User: The target is N5-carboxyaminoimidazole ribonucleotide mutase from Escherichia coli.

Target sequence: SSRNNPARVAIVMGSKSDWATMQFAAEIFEILNVPHHVEVVSAHRTPDKLFSFAESAEENGYQVIIAGAGGAAHLPGMIAAKTLVPVLGVPVQSAALSGVDSLYSIVQMPRGIPVGTLAIGKAGAANAALLAAQILATHDKELHQRLNDWRKAQTDEVLENPDPRGAA

Starting nanobody, numbered sequentially along the chain: QVQLVESGGGVVQPGRSLRLSCAASGFTDPPNIMGWYRQAPGKQRELVARIFLLLGYPNYADSVKGRFTISRDNSKNTMYLQMNSLKPEDTAVYYCAAKVIGIGTDDEYYWGQGTQVTVSS

This is the structural model for those sequences.
């Protein structure tokens, strides 16, 4: 991203292997023309970086943080504990438990420090970005219109392709 | 090394059609966005059409909506631009482009060498 186009949202993940999932969020922001920042922040290997990232998020202009992690998926909760910027958590599918461990590690936050939690995997990543955009759109008429256009395009695509046997 | 190779350009009469192809190879990380840009003499390069590859979402410049169609052949890693009802103002060098969204770095942008499309009587 360019220095002249400050990000409004951040997408963070615990390792490079999570990018296969989390890039679905980034692509939604590209479609919606929402400036975004993408970064790997390992909760367990770089905890000081995690705290620094979370504590500076407001100053950096992020209005929503999307955090993805798999397995012992502590990243979203640890960020949420250090910032008032809303955190949306994406449970990344894990080899051992297919992302159920990820989901429980993220959604079962104690009272007082919430993380809004989306579906496991790629659908959750895309929907986290859409929800972040909807939050931003409450005070952004142009983004609101772009979201309406995106929904209309989705509806039209389904209406134009009703036969499940047809070409994809 | 990433390569984007365009083909299918040429000289055609107004009202006719052309189909551009872009063969992509050499990506370490798959691109997120692929598309076509064009540059007419004396003008700045402008977006014509693009497709967001994970979600399959196409996007067109207003000047080409309804006349041009972007598509992709997954089996051949090739992107196409079908250009119908061509007008003299479509005359330009057409470039295939790709974007790879970066982690911890700036996004990576790739360009083809371009193919000339000339629409004249």
């Amino acid at each position: 991203s360019s220095r002249n186009n400050p990000a409004r949202v951040a997408i963070v993940m615990g390792s490079k292997s999570d990018w296969a999932t989390m890039q679905f969020a980034a692509e939604i922001f590209e479609i919606l023309n929402v400036p975004h920042h993408v970064e790997v922040v390992s909760a367990h290997r770089t905890p000081d970086k995690l705290f620094s990232f979370a504590e500076s998020a407001e100053e950096n202009g992020y209005q929503v943080i999307i955090a993805g992690a798999g397995g012992a998926a502590h990243l979203p909760g640890m960020i949420a504990a250090k910032t008032l910027v809303p955190v949306l958590g994406v449970p990344v599918q894990s080899a051992a438990l297919s992302g159920v461990d990820s989901l429980y590690s993220i959604v079962q936050m104690p009272r007082g420090i919430p993380v809004g939690t989306l579906a496991i995997g790629k659908a959750g990543a895309a929907n986290a970005a859409l929800l972040a955009a909807q939050i931003l759109a409450t005070h952004d008429k142009e983004l609101h219109q772009r979201l309406n256009d995106w929904r209309k395009a989705q509806t039209d695509e389904v209406l134009e392709n009703p036969d499940p046997r047809g070409a994809a | 090394q990433v390569q984007l190779v365009e083909s299918g350009g040429g000289v055609v009469q107004p009202g006719r059609s052309l189909r551009l192809s872009c063969a992509a190879s050499g990506f370490t990380d798959p691109p997120n966005i692929m598309g076509w840009y064009r540059q007419a003499p004396g003008k700045q390069r402008e977006l014509v059409a693009r497709i967001f590859l994970l979600l399959g979402y196409p996007n067109y410049a207003d000047s080409v909506k309804g006349r041009f169609t972007i598509s992709r052949d997954n089996s051949k890693n090739t992107m196409y631009l079908q250009m119908n009802s061509l007008k003299p103002e479509d005359t330009a060098v057409y470039y295939c482009a790709a974007k790879v969204i970066g982690i911890g770095t700036d996004d990576e942008y790739y360009w083809g060498q371009g193919t000339q499309v000339t629409v004249s009587s």

Expert: Every structure and change in binding described here is a prediction, not a measurement.

User: The first mutant changes binder Leu55 to Tyr, Tyr57 to Thr and Ile103 to Val. In CDR2, Leu55 lies against target Phe24, Glu27, Ile28 and Ile31, and Tyr57 against target Ile31 and Trp150. In CDR3, Ile103 meets target Trp19, Val38 and Glu39. What happens?

Expert: The predicted effect is probably negative, so the starting design stays. Tyr55 also reaches target Ala126, but Thr57 only grazes target Ile31, and Val103 hardly meets target Val38. The two smaller side chains may bury too little surface.

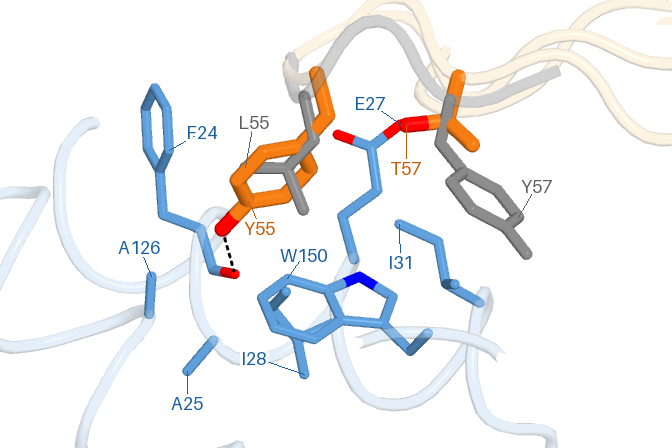
Leu55 to Tyr and Tyr57 to Thr, with old side chains gray, new ones orange, and target residues including Phe24, Ile31 and Trp150 blue. Throughout, dashed lines are the polar contacts of just the one model drawn; some don't hold up in repeat predictions, and the text doesn't count them.

User: What about Gly102 to Lys in CDR3? The glycine just brushes target Val38.

Expert: This is predicted to strengthen binding slightly, making it the best design so far. Lys102 only skims target Ser1 and Val38, while binder Asp107 gains packing and a hydrogen bond with that serine. The benefit may be indirect, through the loop's shape.

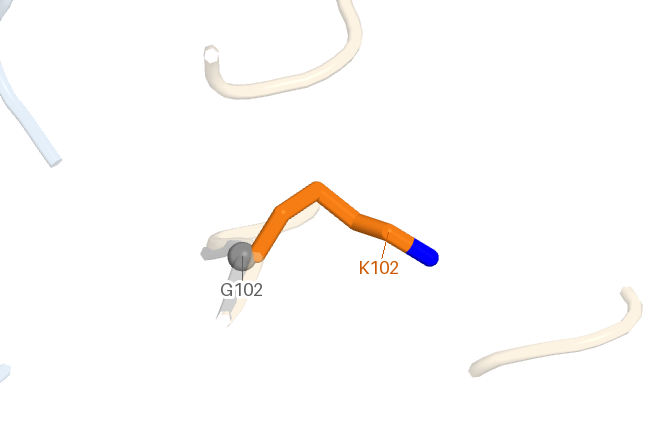
Gly102 to Lys, with no target residue near enough to draw.

User: With Lys102 in place, what does Leu53 to Tyr do? This CDR2 leucine hydrogen-bonds through its backbone to target Glu27.

Expert: It is predicted to be tolerated, without a gain, so leucine stays. Tyr53 makes only faint contact with Glu27, and CDR3 contacts shuffle around the target's N-terminus. The side chain at 53 probably contributes little.

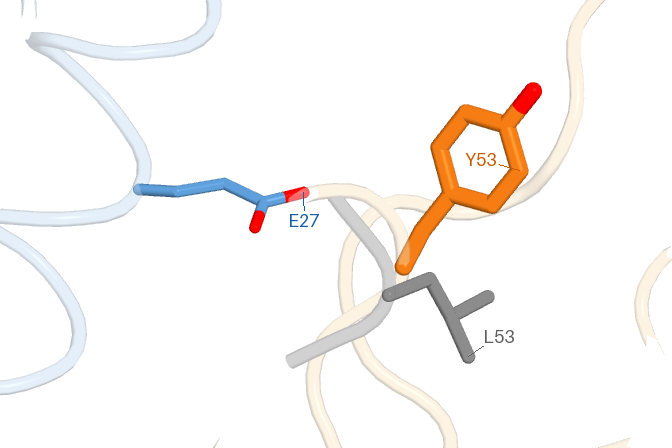
Leu53 to Tyr beside target Glu27.

User: Consider Ile101 to Leu, Ile103 to Tyr and Asp106 to Pro in CDR3. Ile101 touches target Trp19, Ala26 and Glu30; Ile103 touches target Trp19 and the Val38 to Val40 strand; Asp106 forms a salt bridge with target Arg3.

Expert: Predicted binding is about the same, and the mutant is set aside. Leu101 keeps the same partners, and Tyr103 trades target Glu39 for Lys16. The salt bridge disappears, as does the backbone hydrogen bond between binder Gly104 and target Val38. Gains and losses may cancel.

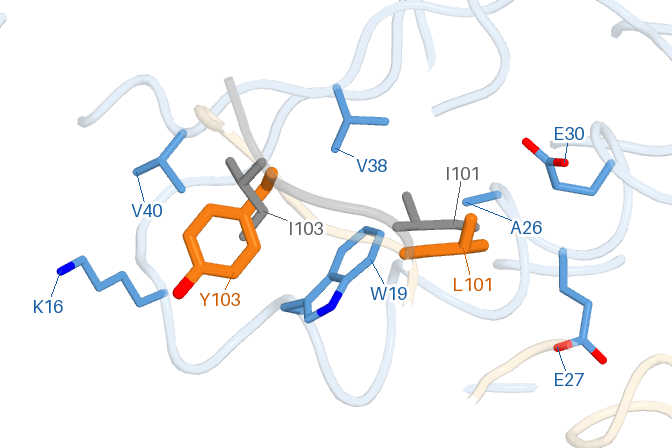
Ile103 to Tyr and Ile101 to Leu, with target Lys16, Trp19, Glu30 and Val38.

User: And Phe52 to Tyr, Leu53 to Val and Leu54 to Thr in CDR2? Phe52 rests on target Glu27, Glu30 and Ile31, and Leu54 on target Gln23, Phe24 and Glu27. Both leucine backbones bond to Glu27.

Expert: The predicted effect is neutral, so none is kept. Thr54 adds hydrogen bonds to target Gln23 and Glu27, but Tyr52 and Val53 largely let go of Glu27, and binder Tyr57 leaves target Trp150. The new polar bonds may only repay those losses.

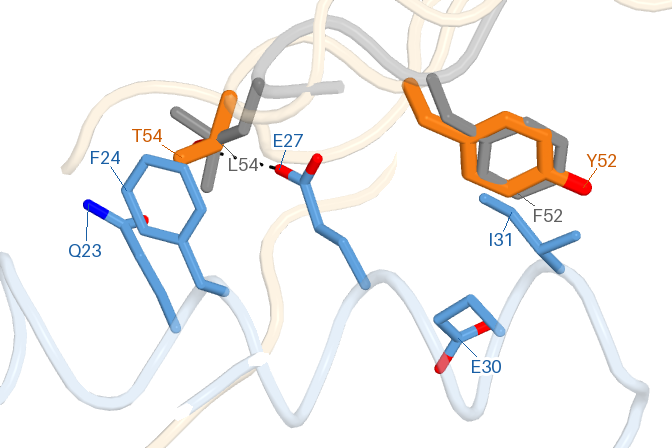
Leu54 to Thr and Phe52 to Tyr along target Gln23, Phe24, Glu27, Glu30 and Ile31.

User: How does Ile103 to Val fare alone? The isoleucine spans target Trp19, Val38, Glu39 and Val40.

Expert: Predicted binding hardly moves, and isoleucine stays. Valine keeps these partners except Val40, which apparently suffices. This suggests that the first mutant's probable setback owes more to its CDR2 changes.

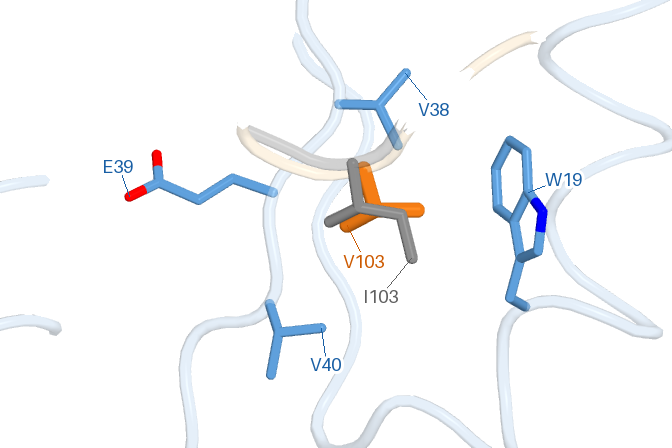
Ile103 to Val among target Trp19, Val38, Glu39 and Val40.

User: Next are Leu55 to Asn, Lys102 to Ile and Tyr109 to Asp. Leu55 sits against target Phe24, Glu27 and Ile28, Lys102 skims the target, and Tyr109 in CDR3 has no lasting contact.

Expert: Together they are predicted to weaken binding greatly. Asn55 hydrogen-bonds to target Phe24 and Glu27 but stops packing against Phe24, and neither Ile102 nor Asp109 engages the target. Binder Lys99 also loses its salt bridge to target Glu30. Burying a polar amide in a greasy patch may be costly, though no single change can be blamed.

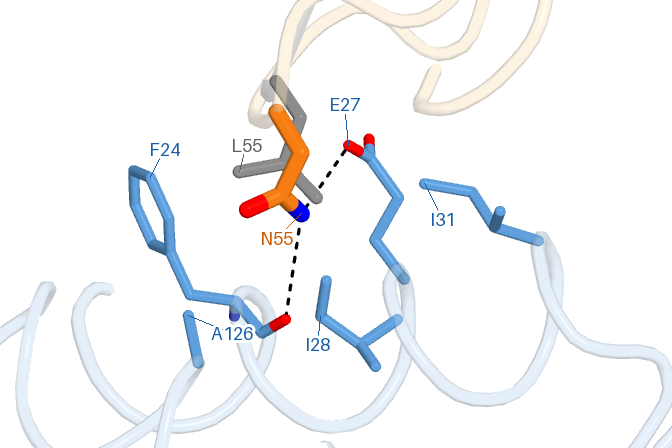
Leu55 to Asn near target Phe24, Glu27, Ile28 and Ile31.

User: What of Leu53 to Asn, Leu55 to Phe and Lys102 to Ser? Both leucine backbones bond to target Glu27, Leu55 also covers target Phe24 and Ile28, and Lys102 grazes target Ser1 and Val38.

Expert: The predicted effect is negative. Both backbone bonds survive, Phe55 adds target Ile31 and Ala126, and Ser102 grazes the same residues. The contacts do not explain the loss.

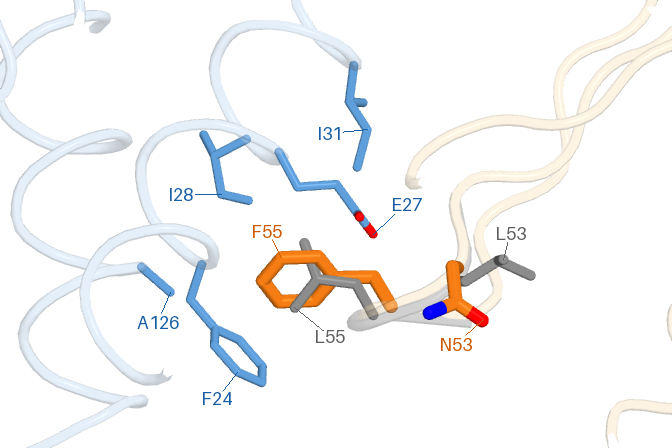
Leu55 to Phe and Leu53 to Asn, with target Phe24, Glu27, Ile31 and Ala126.

User: Another mutant pairs Tyr57 to Trp with Asp107 to Thr. Tyr57 touches target Ile31, Trp150 and Ala153. Asp107, in CDR3, bonds to target Ser1 and lies near the like-charged target Glu30.

Expert: This pair is predicted to be damaging. The nanobody sits differently, with Trp57 on target Gln154 and Val158 and Thr107 making no stable contact. The larger ring may not fit tyrosine's site, and any relief from charge repulsion fails to compensate.

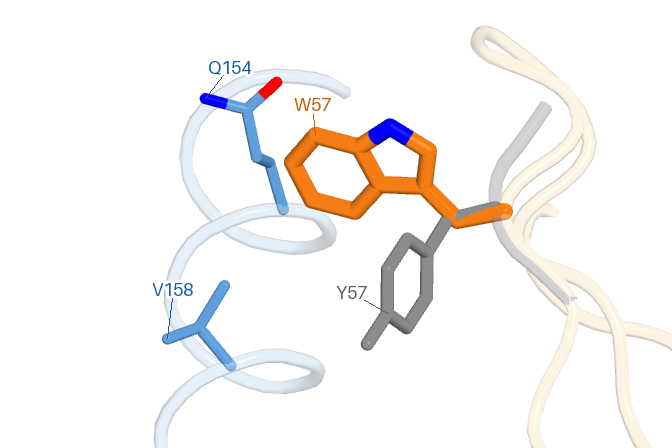
Tyr57 to Trp near target Gln154 and Val158, with the old binder overlaid on the new pose.

User: What follows from Leu53 to Val, Leu54 to Trp and Ile101 to Trp? Both leucines bond to target Glu27, Leu54 also meets target Gln23 and Phe24, and Ile101 lies against target Trp19, Ala26 and Glu30.

Expert: Binding is predicted to weaken sharply. No reliable arrangement of the complex emerges, so new contacts cannot be described. Plausibly, one or both tryptophans are too bulky to fit against the target helix.

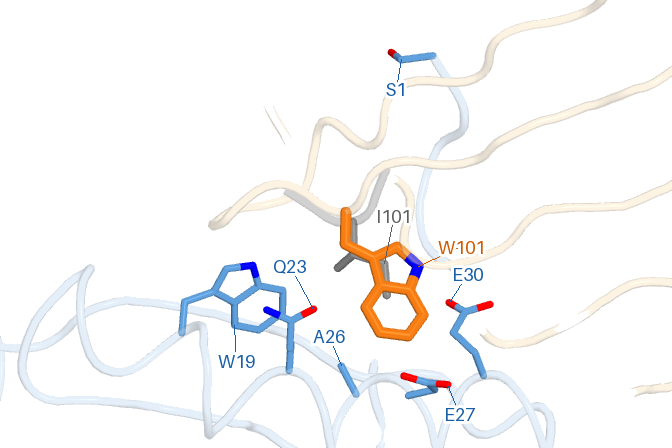
Ile101 to Trp with target Trp19, Gln23, Ala26 and Glu30.

User: And Leu55 to Met alone, where leucine contacts target Phe24, Glu27 and Ile28?

Expert: Methionine is predicted to be tolerated but no better, so leucine remains. It preserves those contacts and the backbone bond to Glu27, suggesting that a flexible nonpolar chain of similar size can stand in.

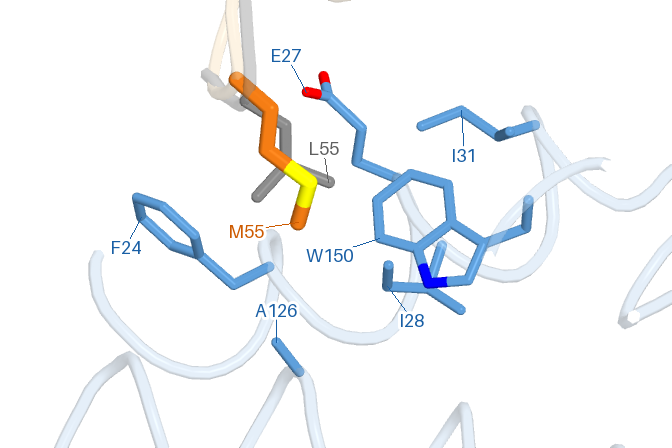
Leu55 to Met among target Phe24, Glu27, Ile28 and Ile31.

User: How about Ile101 to Leu with Gly104 to Asn? Ile101 meets target Trp19, Ala26 and Glu30, while Gly104 pairs backbone to backbone with target Val38.

Expert: The combination is predicted to be advantageous and becomes the best design so far. Leu101 retains the same partners, and Asn104 keeps the backbone bond while adding packing against target Glu39. A closer CDR3 fit may outweigh contacts lost with target Phe24 and Ser1, but neither change is tested alone.

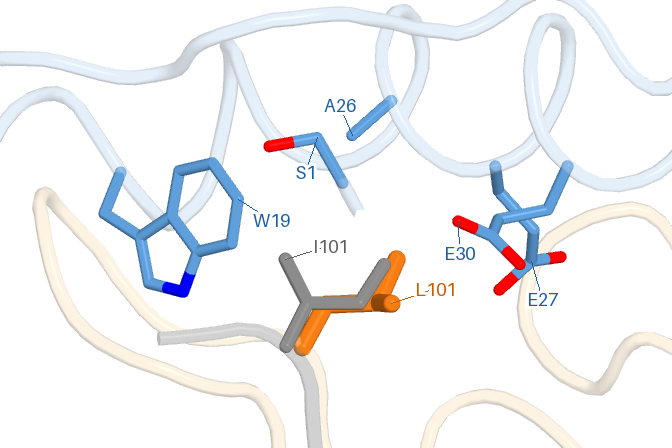
Ile101 to Leu beside target Trp19, Ala26 and Glu30.

User: From that design, take Asn32 to Trp, Leu53 to Tyr and Leu55 to Phe. Asn32, in CDR1, hydrogen-bonds to target Gln23. Both leucines bond to target Glu27, and Leu55 also touches target Ile28 and Ile31.

Expert: The predicted effect is strongly negative. Trp32 loses the Gln23 bond and finds no steady partner, Tyr53 keeps its backbone bond, and Phe55 adds target Phe24 and Ala126. Since Tyr53 alone is tolerated in an earlier mutant, suspicion falls on the other two changes.

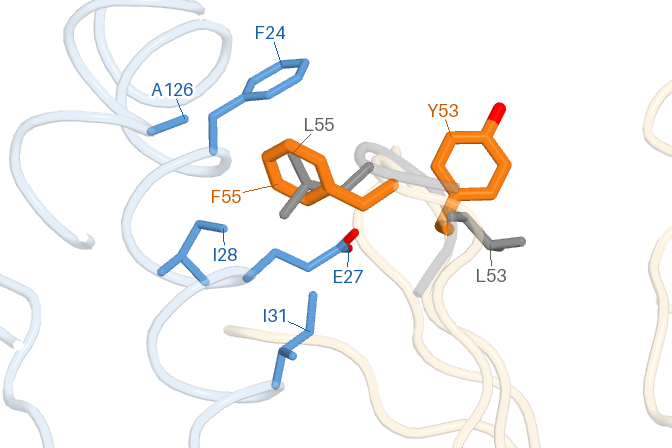
Leu55 to Phe and Leu53 to Tyr near target Phe24, Glu27, Ile28 and Ala126.

User: What about Phe52 to Tyr, Leu53 to Ile and Asn104 to Asp? Phe52 covers target Glu27, Glu30 and Ile31, Leu53 bonds to Glu27, and Asn104 engages target Val38 and Glu39.

Expert: Predicted binding is essentially unchanged, so these are not carried forward. Tyr52 and Ile53 loosen their hold on Glu27, while binder Asn32 picks it up. Asp104 gains a hydrogen bond to the target Val40 backbone, perhaps offset by repulsion from neighboring Glu39.

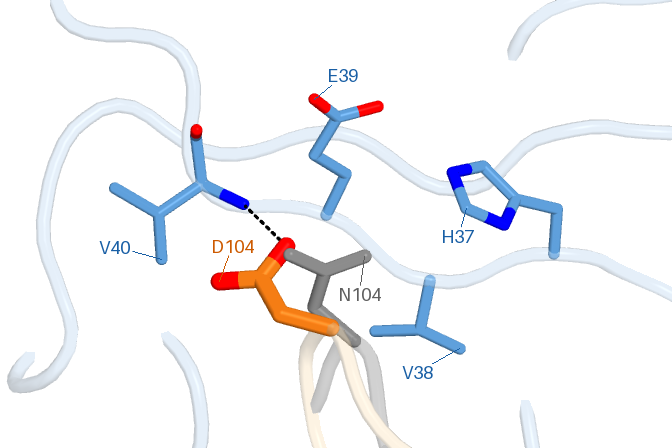
Asn104 to Asp alongside target His37, Val38, Glu39 and Val40.

User: And Asp106 to Pro alone? In the best design so far, this aspartate has no persistent target contact.

Expert: The predicted effect is neutral, and aspartate stays. Proline merely brushes target Arg3, consistent with a position at the margin of the interface.

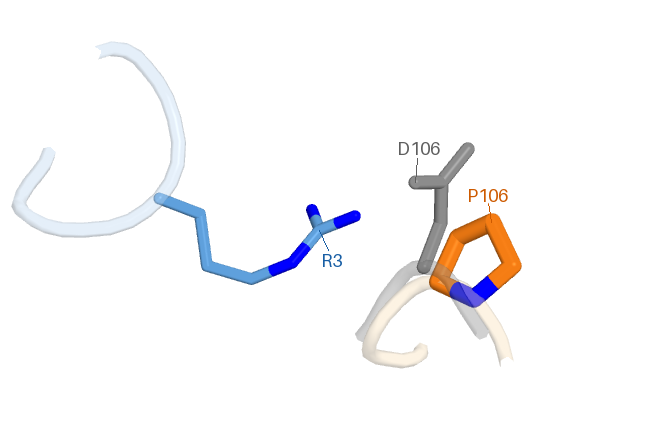
Asp106 to Pro near target Arg3.

User: Now take Phe52 to Ile, Leu53 to Tyr and Leu55 to Arg. All three old residues engage target Glu27; Phe52 also touches target Glu30 and Ile31, and Leu55 target Ile28 and Ile31.

Expert: This mutant is predicted to be severely damaging. The nanobody shifts: Ile52 loses Glu30, Tyr53 meets target Phe24, and Arg55 forms a salt bridge with target Glu157. Binder Leu54 and Tyr57 both lose packing. The charged arginine may be unable to settle in leucine's nonpolar site, displacing CDR2.

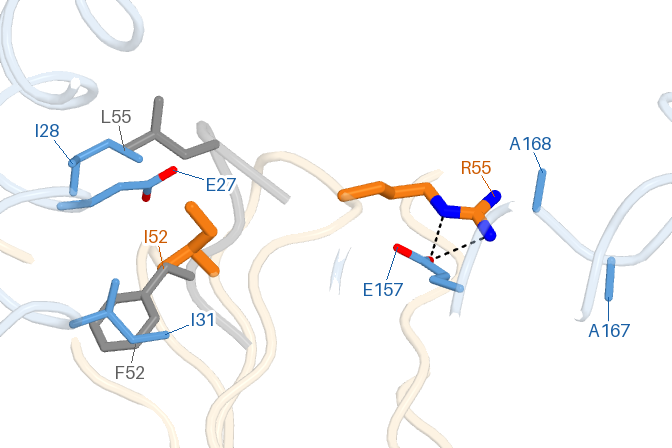
Leu55 to Arg and Phe52 to Ile with target Glu27, Ile31 and Glu157, the old binder overlaid on the new pose.

User: What do Pro58 to Lys, Ile103 to Tyr and Tyr109 to Met do? Pro58 in CDR2 and Tyr109 lack stable target contacts, while Ile103 rests on target Trp19, Val38, Glu39 and Val40.

Expert: They are predicted to strengthen binding slightly, and all are kept. Tyr103 again exchanges target Glu39 for Lys16. Binder Asn104 gains a hydrogen bond to the target Val40 backbone, while binder Leu53 loses its bond to target Glu27. The ring may suit this loop, but the other two changes could contribute indirectly.

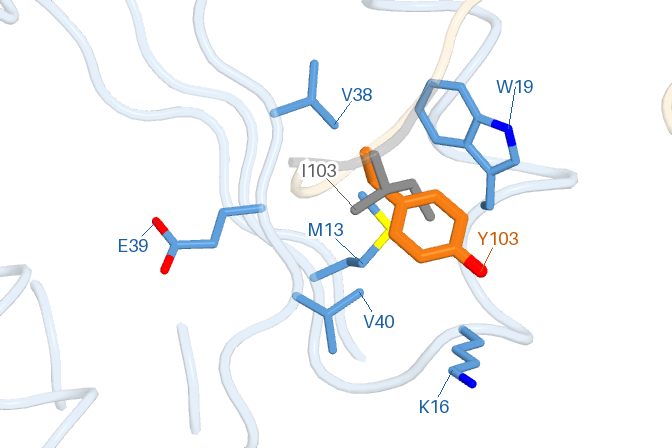
Ile103 to Tyr among target Met13, Lys16, Trp19, Val38 and Val40.

User: Which design is best overall?

Expert: It is this one: QVQLVESGGGVVQPGRSLRLSCAASGFTDPPNIMGWYRQAPGKQRELVARIFLLLGYKNYADSVKGRFTISRDNSKNTMYLQMNSLKPEDTAVYYCAAKVLKYNTDDEMYWGQGTQVTVSS

It carries Pro58 to Lys, Ile101 to Leu, Gly102 to Lys, Ile103 to Tyr, Gly104 to Asn and Tyr109 to Met. Its predicted binding is far stronger than the starting design's, and its interface is modelled with confidence.

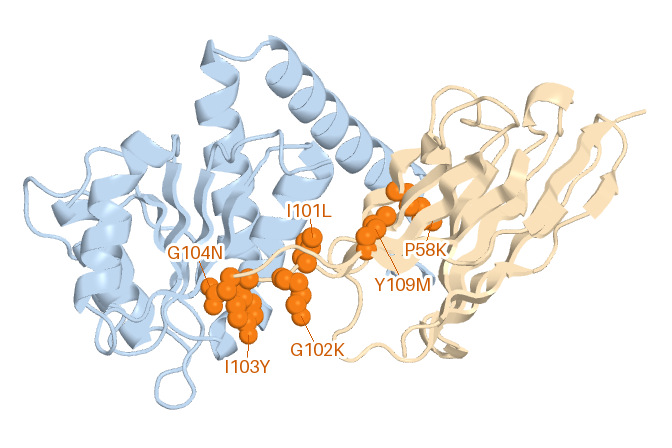
The final complex, with the target pale blue, the binder pale orange and side chains that differ from the start as orange spheres.

User: What does this target want from a binder?

Expert: The predictions favor a largely nonpolar CDR2 against the target helix spanning Gln23 to Ile31, with backbone hydrogen bonds to target Glu27. On the binder, that means Phe or Tyr at 52, a modest side chain such as Leu or Thr at 54, Leu or Met at 55, and Tyr at 57, reaching target Trp150. Binder Asn32 bonds to target Gln23, while binder Ile33 and Lys99 hold target Glu30 through packing and a salt bridge.

In CDR3, they favor aliphatic Leu101 and a hydrophobic or aromatic residue at 103 around target Trp19, Asn104 along the target's Val38 strand and, slightly, Lys over Gly at 102. Binder positions 53 and 106 look permissive.

They disfavor mutants with polar, charged or aromatic residues at 55, replacements for Tyr57, or tryptophan at 32, 54 or 101, although each of these warnings rests on changes made in combination.